The target was a bacterial DUF5615 domain-containing protein.

Target sequence: MKIVLDESVSYGLVEILLRDGHQIVAIANSAASGNADEEVFTRACDSESVLITRDYHLTNPRRYPSEKTGGIIFIRHGNLTSEEEILLVTRFLSTQPHTELRGRLVTLCKDSVRIR

Starting antibody Fv, numbered sequentially along each chain: VH: EVKLHQSGAELVNPGASVKISCKAPGYTSTNLLMEWVKQRPGHGLEWIGEILVFAGITNYNEKFKDKATFTADTSSNTAYMQLSSLTSDDSAVYYCAKNTNMYWGQGTTVTVSS VL: DIELTQSPSSMYASLGERVTITCKASQDIDGFFNWFQQKPGKSPKTLIYHANRLADGVPSRFSGSGSGQDYSLIISSLEFEDMGIYYCLQISVSPMTFGGGTKLELK

Co-folded model of the target and the binder:
């Protein structure tokens, strides 16, 4: 699937996604400037990509409607390690066809997953 | 269909250890997430935990954290589960599975002699 | 840990009968829920994933429904080959947990 990554995600996740044949369309820093969130979201919209992020601001449905993307995966960490994050994302992707993510907002927590 | 091949049945003494293997021949993805499941008559099915084979990342059910140890050999696409300090409660059929329990191995029967 | 309460624990049914097996989770699991069948001496076979999706190679007489905490497996017209034990499984919350099983026997 096509993926836009926020630089807030673990570096090891990038390598694993690429090795499993996903296309990384962009890696962007949503915290870099005042418009960075908007740029990350727009890239996901334009490419119809799944956006993977740890940035809570990208979950605002009024400002960043997930319906315009291939889906938004929000990783809500408390104190997730890099390995815990990688496992959490990998487990979720192993259970979901790409097309079921289209337009959805997924929240991944240490011990749970929710879809809106 | 990906076939999982598990090692054969084991008859072992109490206090010993056993190591069960699970092969995924021809699997080339770095996202081989192998699950381990215990089944005993009268006790149902229990999830032991999982290993992301090519990264060596493990996640254990707390109940089994001191019983089971996961390892892997990426060159042979093989996951291993070692069970330690065996008691009669460890006598069970053990399954490996992938894709979050979508595809299952044939099972490995472990019998701990009384 | 999430408890899955599966009902009934066993049942008898006739060929051609509609069979319903239920599973209730102790909390909302958002459809992260599978059904599988196990015949004696055999490995489990997944029937339904994500609450209502039919696994490849599974006959269309099988279906799943439900959301939140309440899920059902339905066999629209029972066939002889459907005898066995049916389990539910939640994959939403670690550790993954299983229902106690439903043994389906010919009446």
């Amino acid at each position: 699937m096509k993926i836009v990554l926020d630089e807030s995600v673990s570096y090891g996740l990038v390598e694993i996604l690429l090795r499993d044949g996903h296309q990384i369309v962009a890696i962007a820093n949503s915290a870099a400037s005042g418009n960075a969130d908007e740029e990350v979201f727009t890239r996901a919209c334009d490419s119809e990509s799944v956006l993977i992020t740890r940035d809570y601001h990208l979950t605002n449905p009024r400002r960043y409607p997930s319906e315009k993307t291939g889906g938004i995966i929000f990783i809500r960490h408390g104190n997730l390690t890099s390995e815990e994050e990688i496992l959490l994302v990998t487990r979720f992707l192993s259970t979901q066809p790409h097309t079921e993510l289209r337009g959805r907002l997924v929240t991944l927590c240490k011990d749970s997953v929710r879809i809106r | 269909e990906v076939k999982l091949h598990q090692s054969g049945a084991e008859l072992v003494n109490p206090g010993a250890s056993v190591k069960i293997s699970c092969k995924a021949p021809g699997y080339t993805s770095t996202n081989l997430l192998m699950e381990w499941v215990k089944q005993r008559p009268g006790h149902g099915l229990e999830w032991i935990g999982e290993i992301l084979v090519f990264a060596g990342i493990t996640n254990y059910n707390e109940k089994f954290k001191d019983k089971a140890t996961f390892t892997a050999d990426t060159s042979s696409n093989t996951a291993y589960m070692q069970l330690s300090s065996l008691t009669s409660d460890d006598s069970a059929v053990y399954y490996c599975a992938k894709n979050t329990n979508m595809y299952w191995g044939q099972g490995t029967t472990v019998t701990v002699s009384s | 840990d999430i408890e899955l309460t599966q009902s009934p624990s066993s049942m008898y049914a006739s060929l051609g009968e509609r069979v319903t097996i239920t599973c209730k989770a102790s909390q909302d699991i958002d459809g992260f829920f599978n059904w599988f069948q196990q015949k004696p001496g055999k490995s489990p076979k997944t029937l339904i994933y994500h609450a209502n999706r039919l696994a490849d190679g599974v006959p269309s007489r099988f279906s799943g429904s439900g959301s939140g905490q309440d899920y059902s497996l339905i066999i629209s017209s029972l066939e002889f080959e459907d005898m066995g034990i049916y389990y539910c499984l939640q994959i939403s919350v670690s550790p993954m947990t299983f229902g106690g099983g439903t043994k389906l026997e010919l009446k």

Every structure and binding outcome here was predicted by computation, and none was measured.

## Variant 1: heavy 57

Heavy I57→H, in CDR-H2, ranked far worse than the starting design, which remained the template. Isoleucine had rested against the target's helical E83, I86 and L87, whereas the variant could not be placed reliably. A polar ring was probably a poor substitute beside two aliphatic side chains.

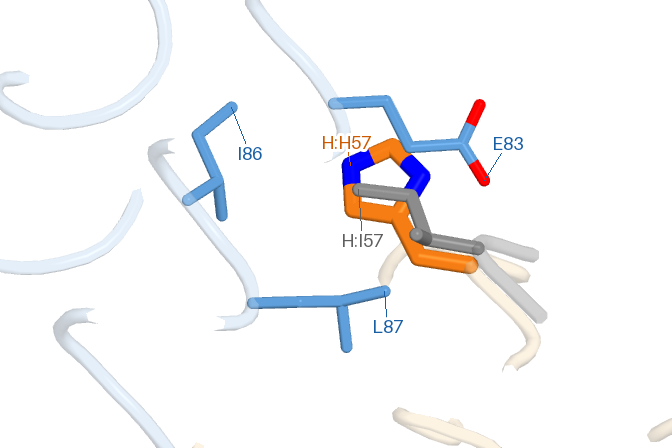
Heavy I57→H with target E83, I86 and L87, showing the old side chain in gray, the new in orange and target residues in blue. Dashes in these pictures mark polar contacts in a single prediction; the discussion ignores those that don't recur across predictions.

## Variant 2: light 30

Light D30→E, in CDR-L1, outperformed the template in silico and replaced it. Like aspartate, glutamate lay against target R114 and hydrogen-bonded to the I115 backbone, but it also packed against I115, plausibly through its longer reach. Elsewhere, light R53 met target P97, and light S94 gained a hydrogen bond to target R91.

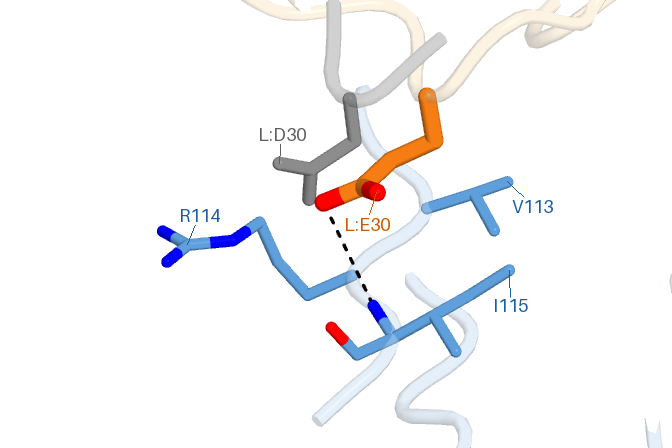
Light D30→E with target V113, R114 and I115.

## Variant 3: heavy 55

The predicted effect of heavy A55→Y, in CDR-H2, was negative. Alanine had only grazed target I16, while tyrosine settled against both I16 and R19. The added contact did not explain the decline, and alanine was retained.

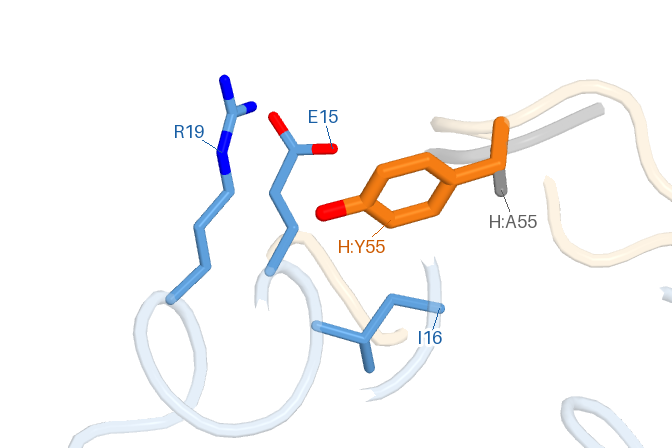
Heavy A55→Y with target E15, I16 and R19.

## Variant 4: light 93

Light V93→S, in CDR-L3, gave a much poorer predicted binder and was dropped. Valine had leaned on target D111 and S112; with serine, no dependable complex emerged. Although these target residues are polar, valine's nonpolar bulk may have mattered more than an available hydroxyl.

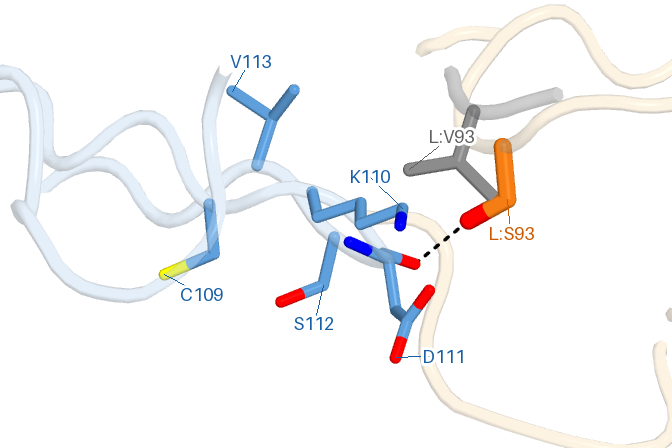
Light V93→S with the target segment from C109 to V113.

## Variant 5: heavy 100

With heavy T100→W, in CDR-H3, the design ranked far below the template, which stood. Threonine had fitted against the target's helical T95, and the variant's binding mode was uncertain. The indole was probably too large for this spot.

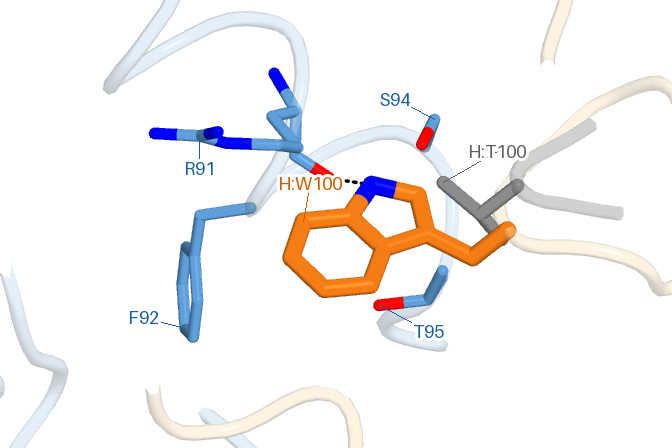
Heavy T100→W with target R91, F92, S94 and T95.

## Variant 6: heavy 57

Heavy I57→V underperformed badly in silico and was discarded. Isoleucine's packing with target E83, I86 and L87 gave way to an unreliable model. Valine is also nonpolar and branched but has one carbon fewer, suggesting that the patch required reach as well as hydrophobicity.

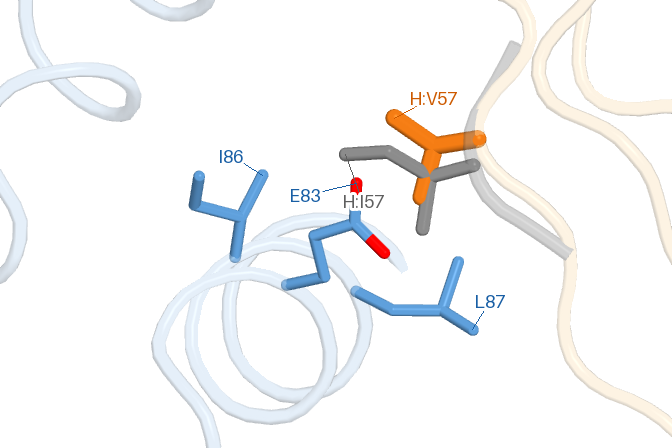
Heavy I57→V, laid onto the template's pose, with target E83, I86 and L87.

## Variant 7: light 32

Light F32→R, in CDR-L1, was a better predicted binder and became the template. Phenylalanine had contacted target F92, T95, Q96, V113 and I115. Arginine kept the packing with F92, T95 and V113 and added hydrogen bonds to T95, Q96 and the F92 backbone. Its aliphatic stem and polar tip apparently suited this mixed surface. Heavy T100 also regained a hydrogen bond to target S94, while light S94 lost its bond to target R91.

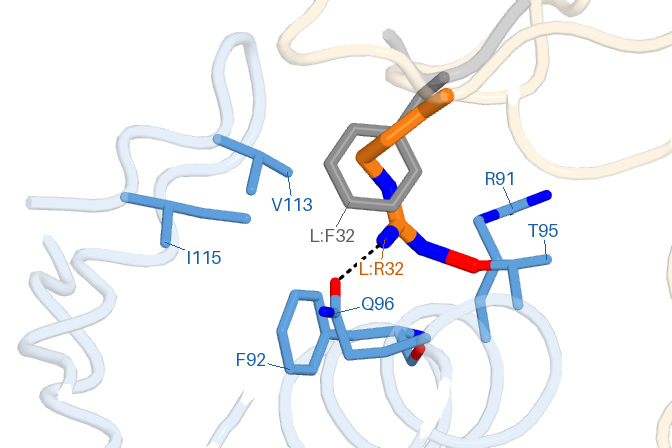
Light F32→R with target F92, T95, Q96, V113 and I115.

## Variant 8: heavy 33 and light 93

Heavy L33→G, in CDR-H1, together with light V93→D had a strongly negative predicted effect, and neither was kept. Leucine had packed against target R91, and valine against target D111 and S112; the variant found no convincing placement. Either the missing leucine side chain or a new acid near D111 could have been responsible.

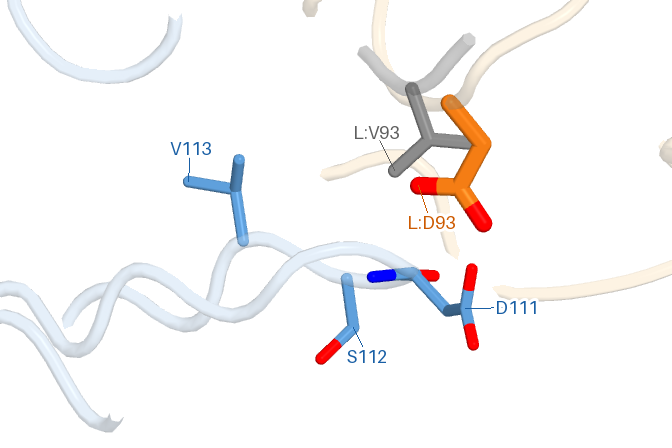
Light V93→D, laid onto the template's pose, with target D111, S112 and V113.

## Variant 9: heavy 30 and 100

Heavy T30→Y, in CDR-H1, and heavy T100→R jointly ranked far worse, leaving the template unchanged. Heavy T30 had only brushed target R19 and D20, whereas heavy T100 had hydrogen-bonded to target S94 and packed against T95. The new complex was too uncertain to interpret. Crowding at heavy 100 would echo the tryptophan result, though the tyrosine could not be excluded.

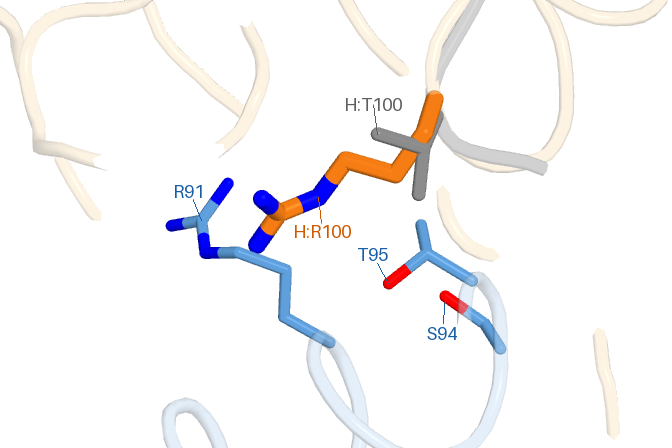
Heavy T100→R, laid onto the template's pose, with target R91, S94 and T95.

## Variant 10: light 30

Light E30→R produced a far poorer predicted binder, so glutamate stayed. The acid had lain along target R114 and I115, and the variant lacked a trustworthy pose. Reversing the charge plausibly introduced repulsion from R114.

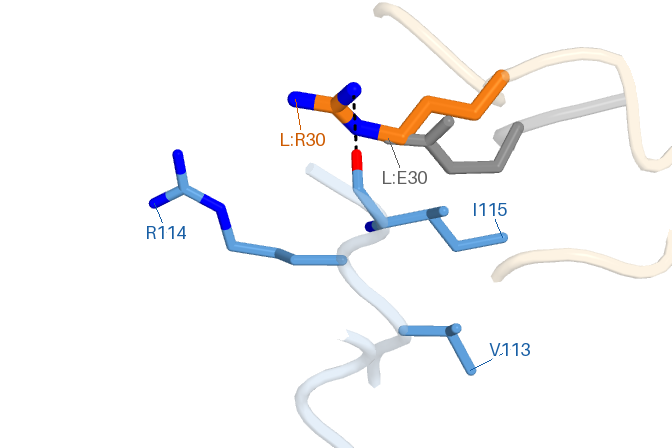
Light E30→R with target V113, R114 and I115.

## Variant 11: light 94

Light S94→D, in CDR-L3, underperformed in silico and was not adopted. Serine had made only glancing contact with target R91, while aspartate formed a salt bridge with it. The contacts alone did not account for the result; perhaps desolvating the carboxylate cost more than the pairing returned.

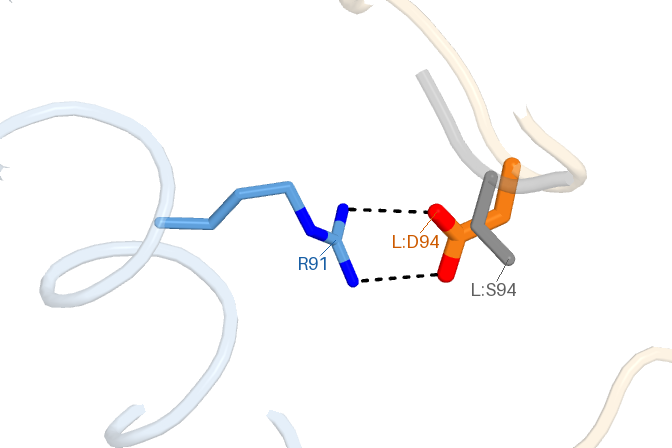
Light S94→D with target R91.

## Variant 12: heavy 30 and 33

Combining heavy T30→V with heavy L33→E ranked far worse, and both were set aside. Threonine had sat at the fringe of target R19 and D20, and leucine against target R91. Although glutamate offered R91 a complementary charge, no reliable arrangement was found. Loss of leucine was a suspect shared with variant 8, but neither variant isolated it.

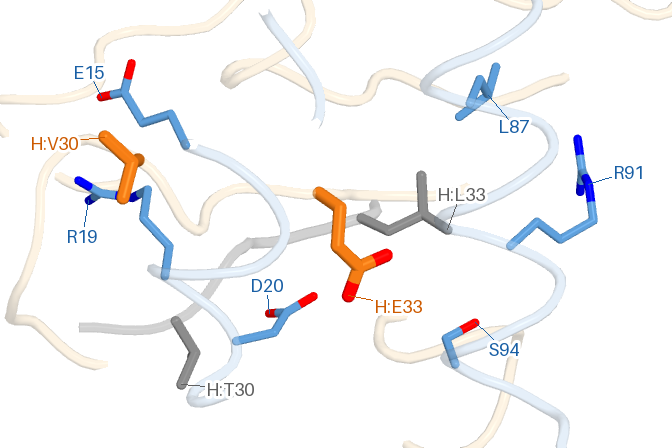
Heavy T30→V and L33→E, laid onto the template's pose, with target R19, D20, L87 and R91.

## Variant 13: heavy 29 and light 91

For heavy S29→R, in CDR-H1, with light I91→G, in CDR-L3, the predicted effect was strongly negative, and the template stood. Arginine replaced a faint contact with target R19 by a salt bridge to D20. Glycine gave up isoleucine's packing against target T95 and merely skimmed R91.

Heavy T30 gained a hydrogen bond to the target R19 backbone, but bonds from heavy N31 to target D20 and heavy T100 to target S94 disappeared, as did light R32's packing with target V113. These losses may have outweighed the gains.

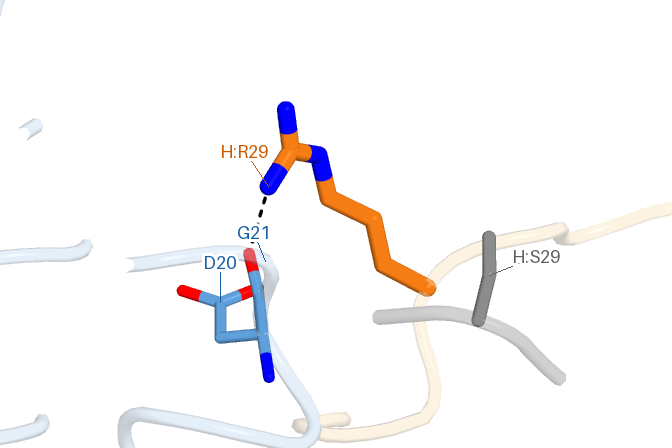
Heavy S29→R, with the template laid onto the new pose, beside target D20 and G21.

## Variant 14: heavy 57

Heavy I57→T was a much poorer predicted binder and was rejected. No credible pose replaced isoleucine's fit against target E83, I86 and L87. Alongside histidine and valine, the smaller, more polar threonine pointed to a need for isoleucine's particular size and nonpolar shape.

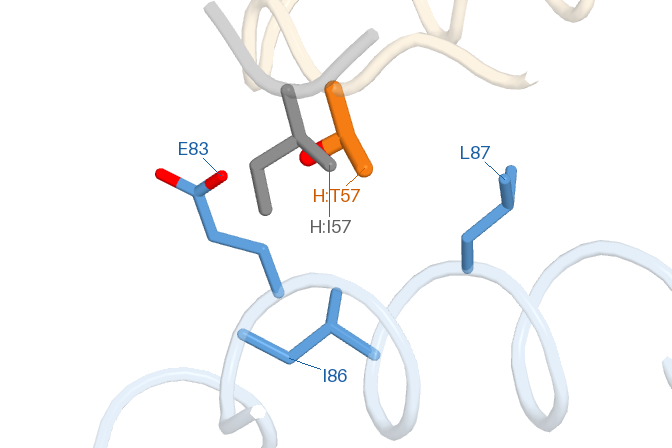
Heavy I57→T with target E83, I86 and L87.

## Variant 15: heavy 100 and light 92

Heavy T100→P with light S92→N, in CDR-L3, ranked better, and both entered the template. Proline gave up threonine's hydrogen bond to target S94 but packed against S94 and T95. Where serine had scarcely reached the target's strand residue V113, asparagine packed against it and hydrogen-bonded to its backbone.

Heavy N99 also met target T95, light R53 bonded to target T99, and light S94 paired backbone to backbone with target D111. Packing by heavy N31, heavy E50 and light V93 was lost at target I16, L87 and D111, respectively. Either edit, or both, could have supplied the gain.

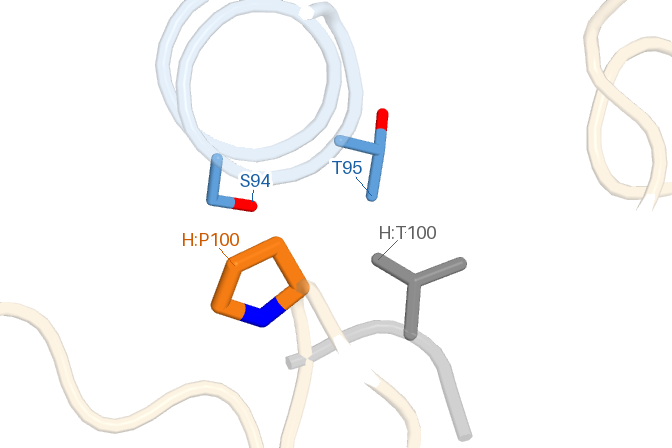
Heavy T100→P, with the preceding template laid onto the new pose, beside target S94 and T95.

## Variant 16: heavy 54 and 99

Heavy F54→Q, in CDR-H2, with heavy N99→H, in CDR-H3, ranked about level with the template and was not carried forward. Glutamine preserved phenylalanine's contact with target R19. Histidine kept the contact with target T95, adding packing against R91 and a hydrogen bond to S94. Heavy N31 gained contacts with target I16 and R19, but heavy L33, light E30 and light R32 lost packing with target R91, R114 and V113, respectively. The changes may have cancelled out.

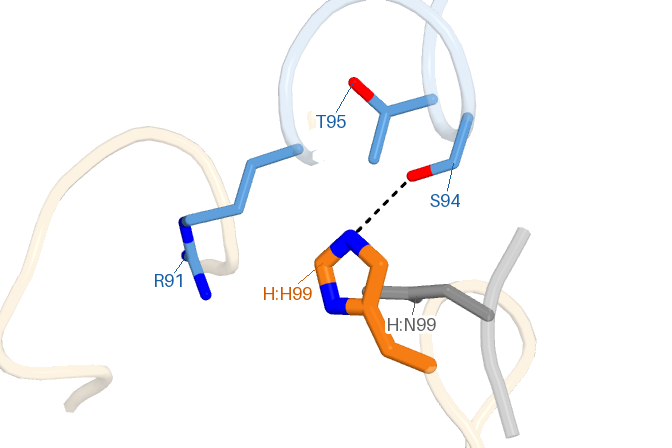
Heavy N99→H with target R91, S94 and T95.

## Variant 17: heavy 99 and light 31

Heavy N99→L with light G31→K, in CDR-L1, had a positive predicted effect, and both were kept. Leucine lay against target T95 as asparagine had, and lysine just reached target E100, where glycine had lacked a steady partner. Heavy N31 lost a hydrogen bond to target D20, and heavy P100 its packing with target S94. The contacts left the gain unexplained, though easier burial of leucine or attraction between lysine and E100 might have contributed.

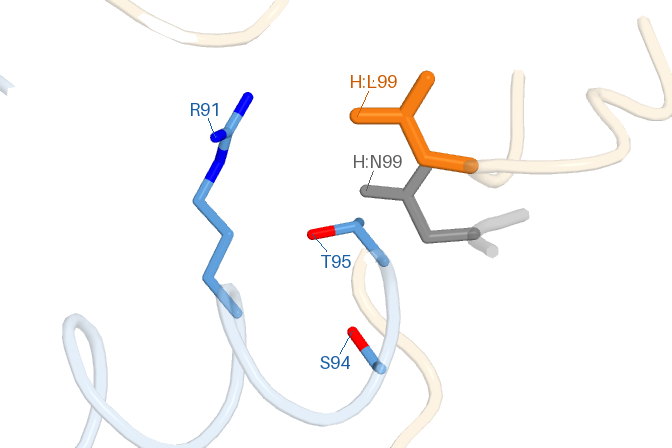
Heavy N99→L with target R91, S94 and T95.

## The final design

Variant 17 was the best overall and ranked far better than the start in silico. It carried heavy N99→L and T100→P, and light D30→E, G31→K, F32→R and S92→N.

Final sequence: VH: EVKLHQSGAELVNPGASVKISCKAPGYTSTNLLMEWVKQRPGHGLEWIGEILVFAGITNYNEKFKDKATFTADTSSNTAYMQLSSLTSDDSAVYYCAKLPNMYWGQGTTVTVSS VL: DIELTQSPSSMYASLGERVTITCKASQDIEKRFNWFQQKPGKSPKTLIYHANRLADGVPSRFSGSGSGQDYSLIISSLEFEDMGIYYCLQINVSPMTFGGGTKLELK

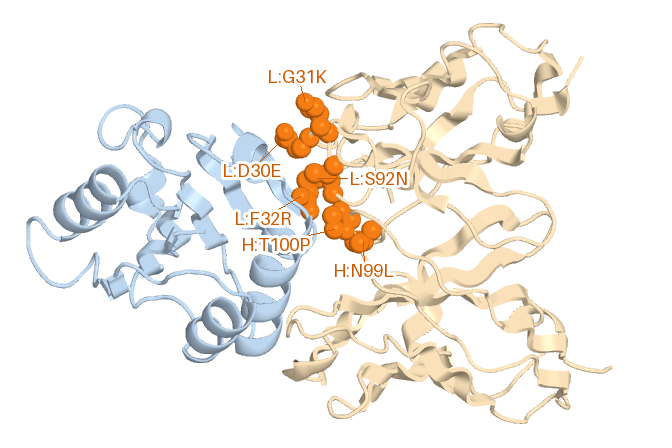
The whole final complex, with the target in pale blue, the binder in pale orange and side chains that differ from the start as orange spheres.

Along the target's helical surface, the predictions favored isoleucine at heavy 57 against target I86 and L87, and retained heavy L33 and the salt-bridging heavy E50 at target R91. Around target T95, they favored nonpolar packing from heavy L99, a compact heavy P100 and light I91, although each was judged only in paired edits. Arginine at light 32, offering both packing and hydrogen bonds, was preferred to phenylalanine.

Along the target's strand, they favored glutamate at light 30 beside target R114 and I115, and valine at light 93, although its packing did not persist in the final model. Light N92 and S94 supplied hydrogen bonds to the target backbone.

The predictions disfavored smaller or polar residues at heavy 57, bulk at heavy 55 or 100, positive charge at light 30 and polar replacements at light 93. New salt bridges, from light 94 or heavy 29, were not enough to improve predicted binding.